# Editing a minibinder against an Actinoplanes family I36 peptidase inhibitor

Target sequence (possibly one domain of the full protein): MGRRAVAVVALVFLVPAAPVHDPFGGGEVANHSPWYVRISHFPAETWLRPYELSAQFPPFRDTDAFEAPANCVTTAVTWIGPITRGPFRYDRLGQDSLWVPIANTQAVDVIAMSC

Starting binder, 79 residues: QELSPFEVRRLLVSGDAPEEAHKKYREGLQAIAALAEEAAPGAPSESGDGVDFTDNPKLQEAMRSMMAEVKELIEAAQQ

Structure prediction before any mutation:
């Protein structure tokens, strides 16, 4: 009688918490700053509260860009799998805002914003 | 069983890491942002591409050191 043991194993394998190897899952943003961060999946836009993730909002599982707001300095780190790039510093003091594009293979951590 | 840097980040982002690892990560990221501020050019970027510190050895060492400490805290809690 292996039917119940198979069902238990199948439930373990059916847990949807392991999409870590989807290279086409799209760009991702994590807001690790105490400020709201604006993100887009064109034409949709939303704000991430401090410590929120774009992936928590289904329309933004593939996020196209995050905003470096006018008159702020934004700092971010980019992950491409196990590889980190940056930090990157976007100085918009005296400048208009900038939409910073996010590639489909990138996860961006916004780590600071100074306004 | 050794965690990759990607797995470490996923635990931190999902909130599934020990509290001391989360604290170390947040403190480390704040220190890295401060170092980037100190290393930045005196003038704002006009290109809009941002200033890339990937090849800055002080910042890369700070990132590596922070991630190694966070990984150790996570692995210790898994015993």
């Amino acid at each position: 009688m292996g039917r119940r043991a198979v069902a238990v194993v199948a439930l373990v394998f059916l847990v949807p918490a392991a999409p870590v190897h989807d290279p086409f899952g799209g760009g991702e943003v994590a807001n690790h700053s105490p400020w709201y961060v604006r993100i887009s999946h064109f034409p949709a836009e939303t704000w991430l509260r401090p410590y929120e993730l774009s992936a928590q909002f289904p329309p933004f599982r593939d996020t196209d860009a995050f905003e470096a707001p006018a008159n702020c300095v934004t700092t971010a780190v980019t992950w491409i799998g196990p590889i980190t790039r940056g930090p990157f510093r976007y100085d918009r003091l005296g400048q208009d805002s900038l939409w910073v594009p996010i590639a489909n293979t990138q996860a961006v951590d916004v780590i600071a914003m100074s306004c | 069983q050794e965690l990759s840097p990607f797995e470490v980040r996923r635990l931190l982002v999902s909130g599934d890491a020990p509290e001391e690892a989360h604290k170390k990560y947040r403190e480390g990221l704040q220190a890295i942002a401060a170092l980037a501020e100190e290393a930045a050019p005196g003038a704002p970027s006009e290109s809009g591409d941002g200033v890339d510190f990937t090849d800055n050895p002080k910042l890369q060492e700070a990132m590596r050191s922070m991630m190694a400490e966070v990984k150790e805290l996570i692995e210790a809690a898994q015993q």

The site on this I36 protein was a set of strands and their connecting loops. The binder's first helix lay near target E28, W79 and D109, and its second helix crossed target H32 and I111. A short binder strand and the loop after it paired with the target backbone at R89 and P87, while the third helix reached target V77, W79 and G86.

All structures and binding outcomes here were computed, not measured. Each candidate was built from the best design so far, which I call the current lead, and compared with it.

## The helices around target W79 and H32

Basically, R9A with Y25L pushed predicted binding nowhere, and the starting design remained the current lead. Binder R9 had formed salt bridges with target E28 and D109 and leaned on W79, while binder Y25 had touched target H32 and hydrogen-bonded to D109. Their smaller replacements only grazed the target. The binder also moved, bringing its F6 against target A30, W79 and A107, so new hydrophobic contact may have offset the lost polar bonds.

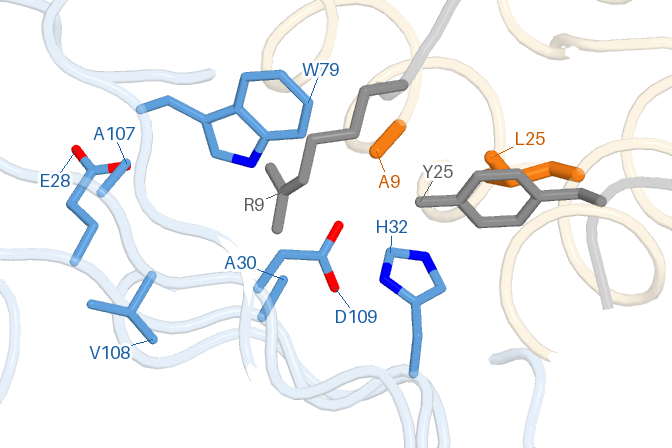
R9A and Y25L, with old side chains in gray, new ones in orange, and target residues including E28, H32, W79 and D109 in blue. Each close-up shows one of several predicted models, with close polar atoms joined by dashes; a bond that most other predictions lack is treated as absent in the text.

Versus the current lead, F6T was predicted to bind better, and it was kept. The phenylalanine had rested against target V20, G81 and P82, whereas threonine only brushed target W79, G81 and P82. Binder V13 gained contact with target H32, and binder Y25 lost its hydrogen bond to target D109. These contacts don't readily explain the gain, though a smaller side chain may have fitted more easily beside the loop.

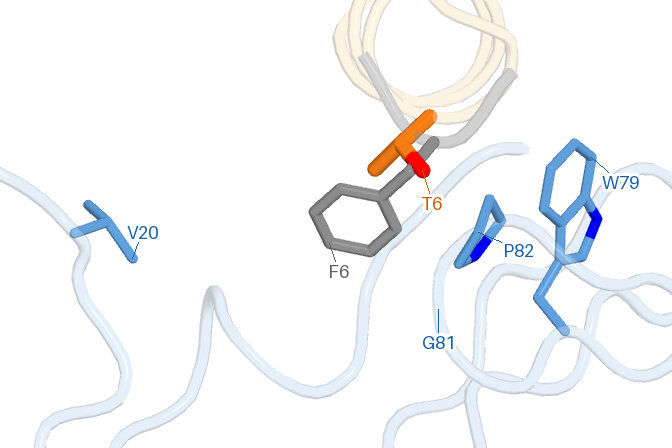
F6T beside target V20, W79, G81 and P82.

Here's my read on R9K, Y25S and D49Y together: probably a large loss in affinity, going by the prediction. Lysine kept the positive charge and the contact with target W79 but made neither of arginine's salt bridges. Serine hardly reached target H32, and tyrosine lost the backbone hydrogen bond from binder position 49 to target Y90. The binder shifted, and its R10 also lost a salt bridge to target E28. No single edit could be blamed, and none was kept.

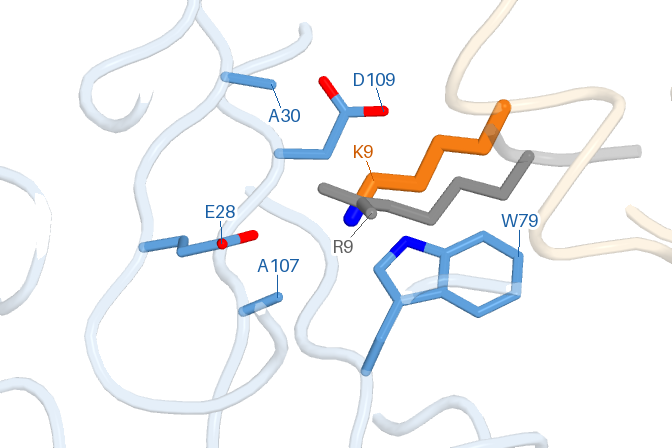
R9K among target E28, A30, W79, A107 and D109.

## The strand edge and the second helix

Carrying D49F, the candidate was predicted to be no different a binder from the current lead, so the aspartate stayed. The backbone hydrogen bond to target Y90 disappeared, and the ring merely skimmed target F88 and Y90. That bond was apparently worth little, and an aromatic side chain in this loop found no close partner.

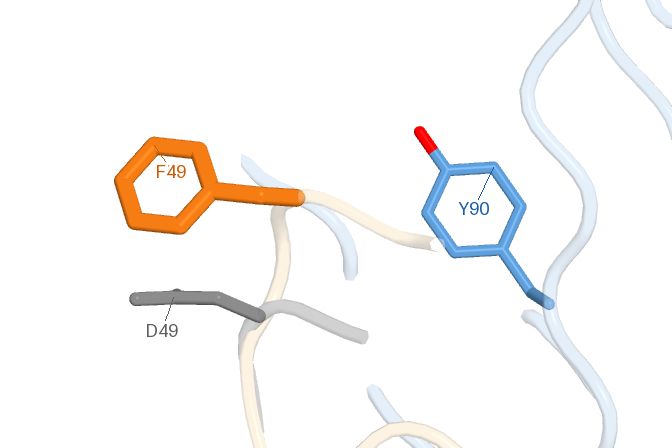
D49F next to target Y90.

For predicted binding, the combination of L29E, D52R and L59R was severely detrimental and was dropped. Binder L29 had sat against target H32 and I111, binder D52 against target F88, and binder L59 against target P87. The candidate could not be placed reliably, so its new contacts were unknown. Burying a charge is costly, which makes the two leucine replacements plausible culprits, though neither was tried alone.

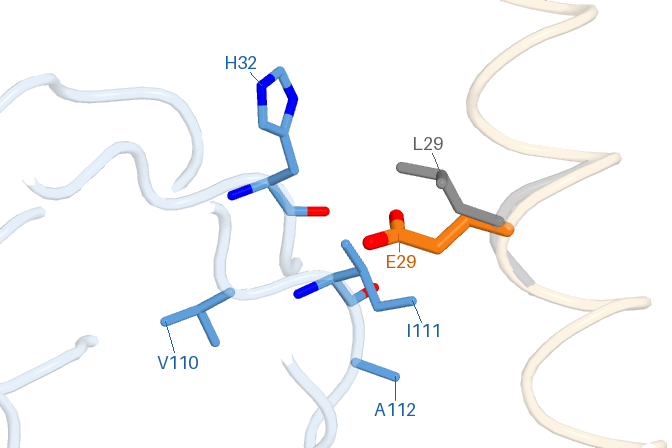
L29E laid onto the earlier design's pose, near target H32, V110, I111 and A112.

With Y25M and R26L, the binder was predicted to grip the target worse, and neither edit was retained. Methionine still met target H32 and leucine still met target Y51, just as the old residues had. With the partners unchanged, the contacts gave no clear reason for the loss.

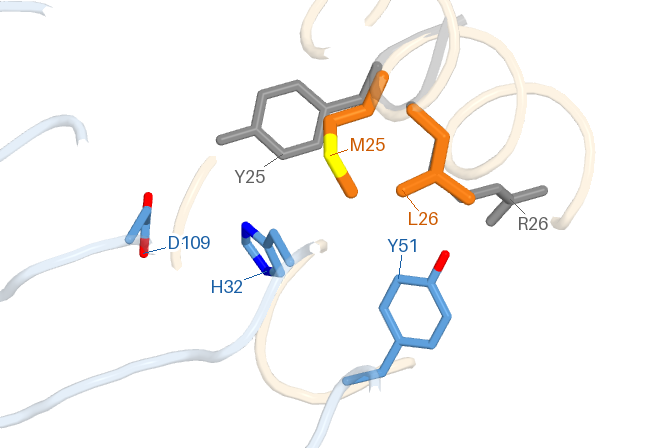
Y25M and R26L with target H32, Y51 and D109.

Basically, Y25K plus F53L pushed computed binding downward, leaving the current lead in place. Lysine exchanged tyrosine's contact with target H32 for a salt bridge to D109, but binder R9 lost its bridges to target E28 and D109. The two positive side chains may have competed for one acidic patch. Leucine preserved phenylalanine's backbone hydrogen bond with target P87 and its contacts with P87 and R89, although a cost from losing the ring could not be excluded.

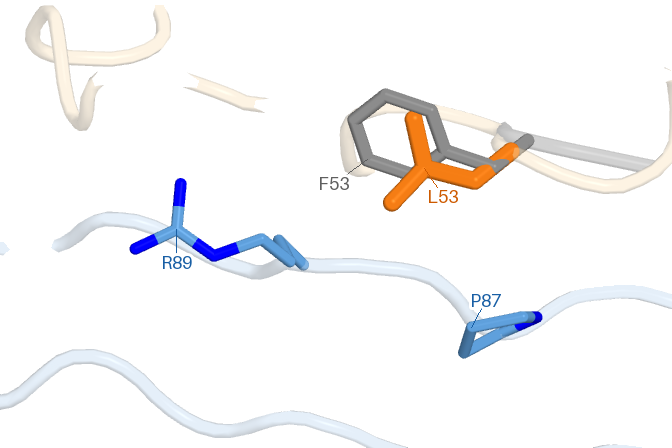
F53L beside target P87 and R89.

## Around target T75, P87 and R89

Versus the current lead, the candidate with A36V and D49G bound better in the prediction, and both edits were carried forward. Alanine on the second helix had scarcely reached target P87 and R89, while valine settled against both and against T75. Its two extra methyl groups plausibly filled a shallow gap. Binder E37 gained a salt bridge to target R89, binder A40 met the same arginine, and binder M63 reached target P87. Glycine gave up the backbone hydrogen bond to target Y90 and made only faint contact.

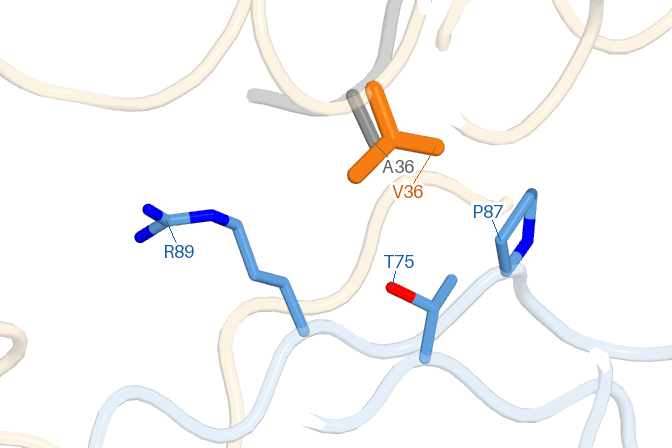
A36V with target T75, P87 and R89.

My read on G49F: probably no real difference in predicted affinity, so glycine stayed. Glycine had lightly touched target Y90 and L98, and phenylalanine did little more at target F88 and Y90. Since phenylalanine had now matched both aspartate and glycine at this position, the previous gain most likely came from A36V.

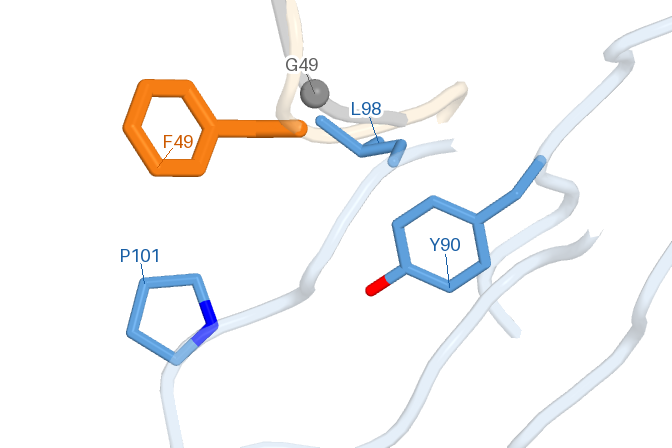
G49F near target Y90, L98 and P101.

Carrying V36R, L59R and Q60I, the candidate was modelled as a far weaker binder than the current lead and was discarded. Valine's contacts with target T75, P87 and R89 vanished, along with leucine's contact with target P87 and glutamine's hydrogen bond to the backbone of target G86. None of the new residues found a lasting partner, and the binder slid so that its L29 left target H32 for V77 and P87. I suspect two long, positive side chains suited a nonpolar patch beside a target arginine poorly, but the lost hydrogen bond could also have mattered.

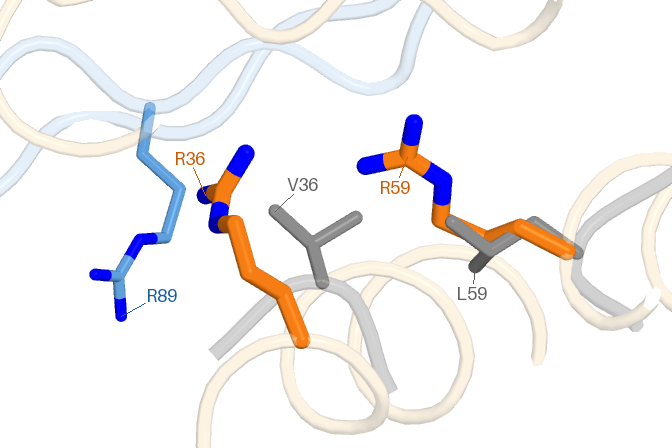
V36R and L59R near target R89, with the old binder laid onto the new pose.

For binding to the target, V36L was predicted to be detrimental, so valine remained. Leucine still touched target T75 and R89 but no longer P87, and binder E37 lost its close packing with target R89. This single edit suggested that shape mattered as well as hydrophobicity. Valine branches right next to the backbone, whereas leucine carries its bulk farther out, perhaps too far for this gap.

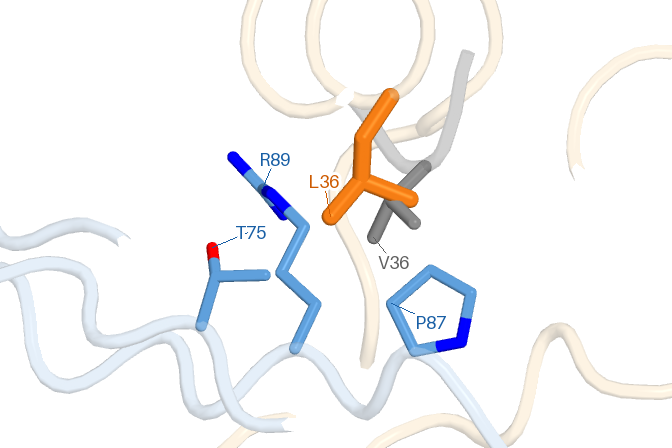
V36L with target T75, P87 and R89.

## The target's A30 patch and the paired strand

With R9F, V13A and G50V, the binder was expected to grip the target better, and all three edits joined the current lead. Phenylalanine gave up arginine's salt bridges and lay across target E28, V29, A30, W79, A107 and D109. That patch has small nonpolar residues and a tryptophan alongside its acids, a reasonable seat for a flat ring.

Alanine at binder position 13 kept contact with target L53 but let go of A30 and H32. On the binder strand, the new valine rested on target Y90, which glycine had hardly reached. Binder S4 also met target G81, and binder T6 formed a backbone hydrogen bond with it. The credit belonged to the set, since no candidate separated these edits.

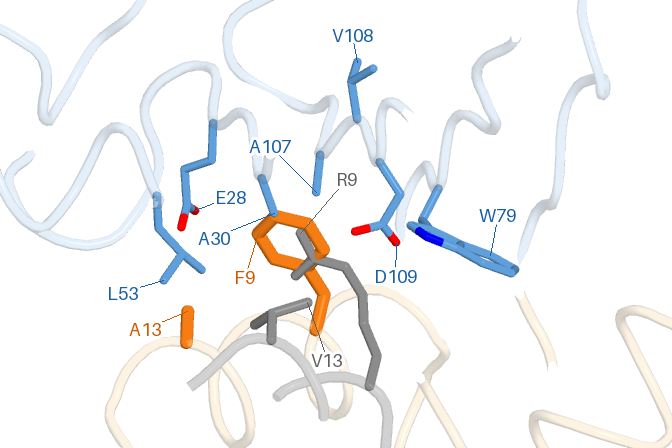
R9F and V13A among target residues including E28, A30, L53, W79, A107 and D109.

Basically, R10K, V50Y and M63N pushed modelled binding downward and were set aside. Lysine kept the salt bridge to target E28 but lost arginine's hydrogen bond to the backbone of target F24. Tyrosine touched target F88 as well as Y90. Methionine had spread over target V77, T84, G86 and P87, while the shorter, polar asparagine met only W79. Binder F9 also lost target E28 and V29. Losing methionine's coverage was a plausible cause, though the first helix had loosened too.

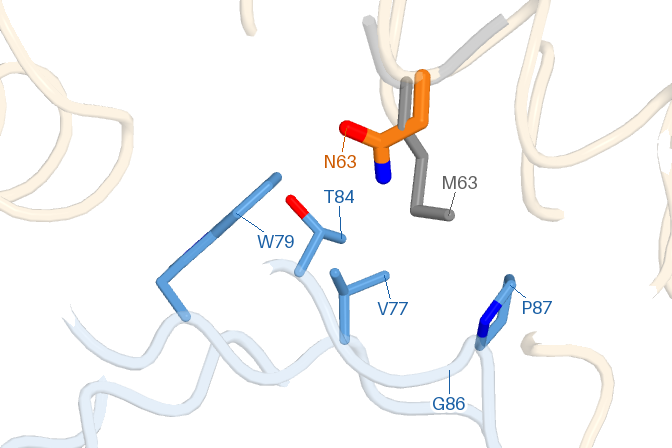
M63N with target V77, W79, T84, G86 and P87.

Versus the current lead, V36W with V51Q was predicted to bind far worse and was rejected. Tryptophan touched the same target residues as valine: T75, P87 and R89. Glutamine retained the backbone pairing with target R89 and added a hydrogen bond and side-chain contact to it. However, binder E37 lost its salt bridge to that arginine, and binder A40 lost contact with it. The bulky ring may have wedged the second helix away, which would fit the leucine result, but glutamine's part was not isolated.

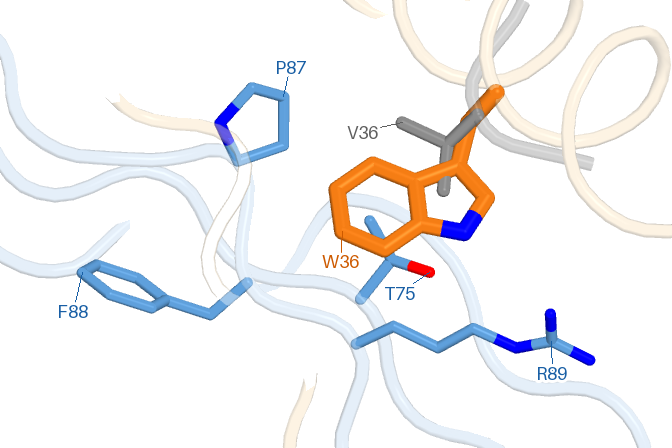
V36W beside target T75, P87, F88 and R89.

## The binder's loops, strand and third helix

My read on D16Q: probably no real change in computed affinity, and the edit was not kept. Neither aspartate nor glutamine held a consistent contact from this loop, so the charge seemed unimportant. Elsewhere, binder T54 picked up target R85, with no evident benefit.

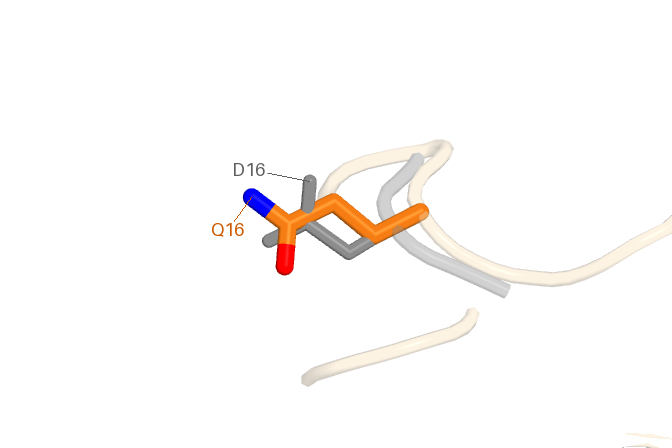
D16Q, with no target residue close enough to be drawn.

Carrying V51I, the candidate was predicted to bind about as well as the current lead, which kept its valine. Both residues made the same backbone hydrogen bond with target R89. Valine and isoleucine are both beta-branched and comfortable in strands, so the pairing presumably had little use for the extra carbon.

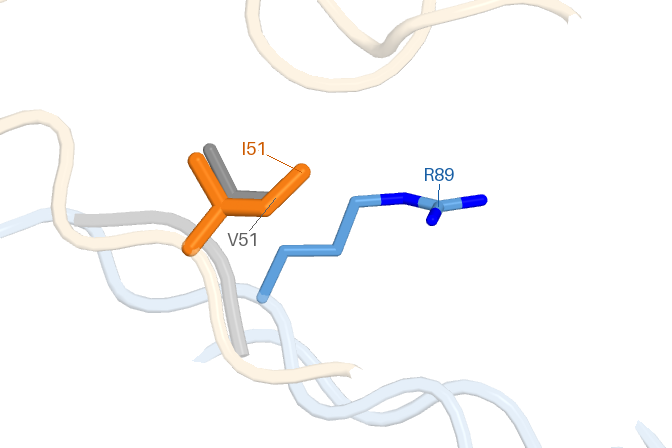
V51I next to target R89.

For predicted binding, P41A was neutral, and proline stayed. Neither residue engaged the target steadily from this loop after the second helix, although binder F53 gained contact with target R89. The interface did not appear to depend on proline's rigidity there.

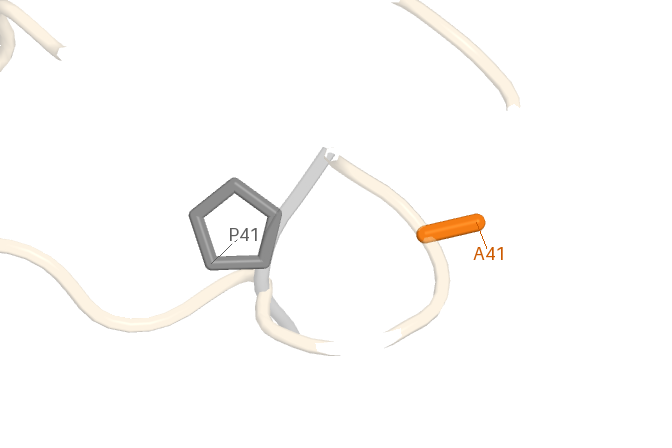
P41A with the old binder laid onto the new pose and no target residue near enough to be drawn.

With V51I and Q78M, the modelled binder gripped the target about the same, so neither edit was adopted. Isoleucine kept the backbone bond to target R89 and this time also leaned against it. Binder position 78, at the end of the third helix, had no regular target partner as either glutamine or methionine, which probably explains its lack of effect.

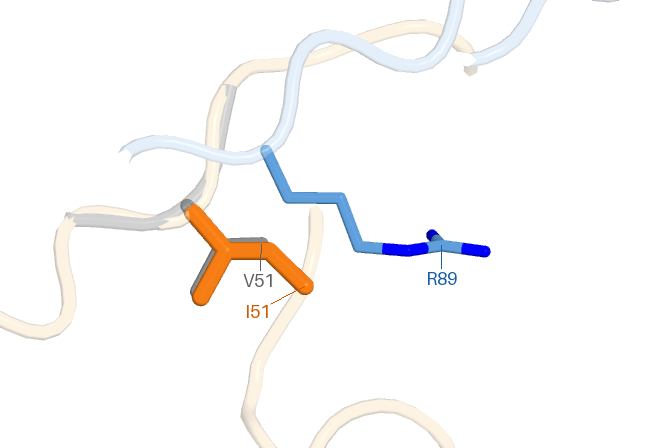
V51I alongside target R89.

Basically, E37G with M63G pushed predicted binding sharply downward, and the current lead stood. The first edit removed the salt bridge to target R89, and the second removed the contacts with target V77, T84, G86 and P87. Binder S4 and T6 also came away from target G81. Glycine tends to destabilize helices, so the damage may have included looser second and third helices as well as missing side chains.

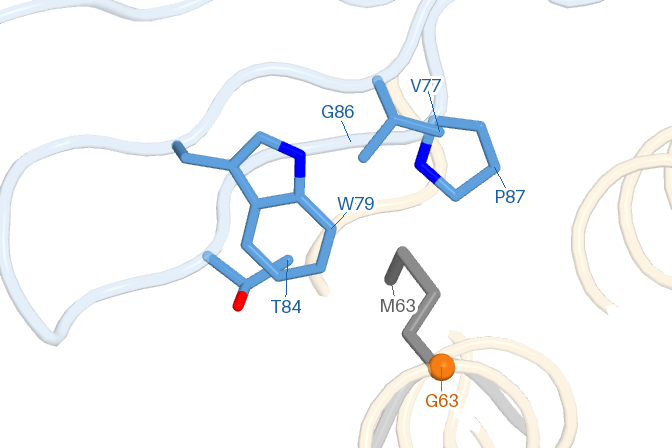
M63G with target V77, W79, T84, G86 and P87.

## The whole interface

The best design carried F6T, R9F, V13A, A36V, D49G and G50V. It was predicted to bind far better than the start, and its interface was modelled with confidence.

Final sequence: QELSPTEVFRLLASGDAPEEAHKKYREGLQAIAALVEEAAPGAPSESGGVVDFTDNPKLQEAMRSMMAEVKELIEAAQQ

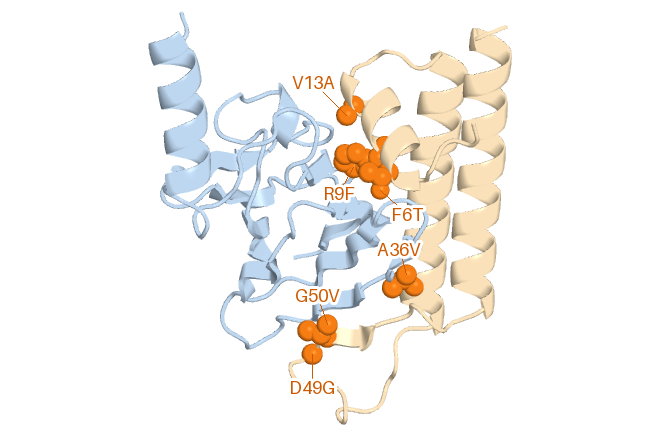
The final complex, with the target in pale blue, the binder in pale orange and side chains that differ from the start as orange spheres.

On the binder's first helix, the predictions favored threonine over phenylalanine at position 6, beside target G81. They also favored an aromatic ring at binder position 9, over target A30, W79 and A107, as part of a set with alanine at binder position 13 and valine at 50. Binder R10 supplied the remaining salt bridge to target E28.

On the second helix, they favored compact, branched valine at binder position 36, against target T75, P87 and R89, with binder E37 pairing with that arginine. Hydrophobic binder L29 covered target H32 and I111, and binder Y25 hydrogen-bonded to target W79 and D109. On the third helix, nonpolar binder L59 and M63 covered the area around target P87, while binder Q60 bonded to the backbone of target G86. Support for all these unchanged residues came only from combined edits.

Along the strand edge, binder positions 51 and 53 held the target through backbone hydrogen bonds, and valine or isoleucine served equally at 51. The edits tried at binder positions 16, 41, 49 and 78 seemed to matter little. The predictions argued against anything larger than valine at binder position 36 and, less directly, against charges at 29 or 59, a short polar residue at 63, and glycine in place of helix side chains that reach the target.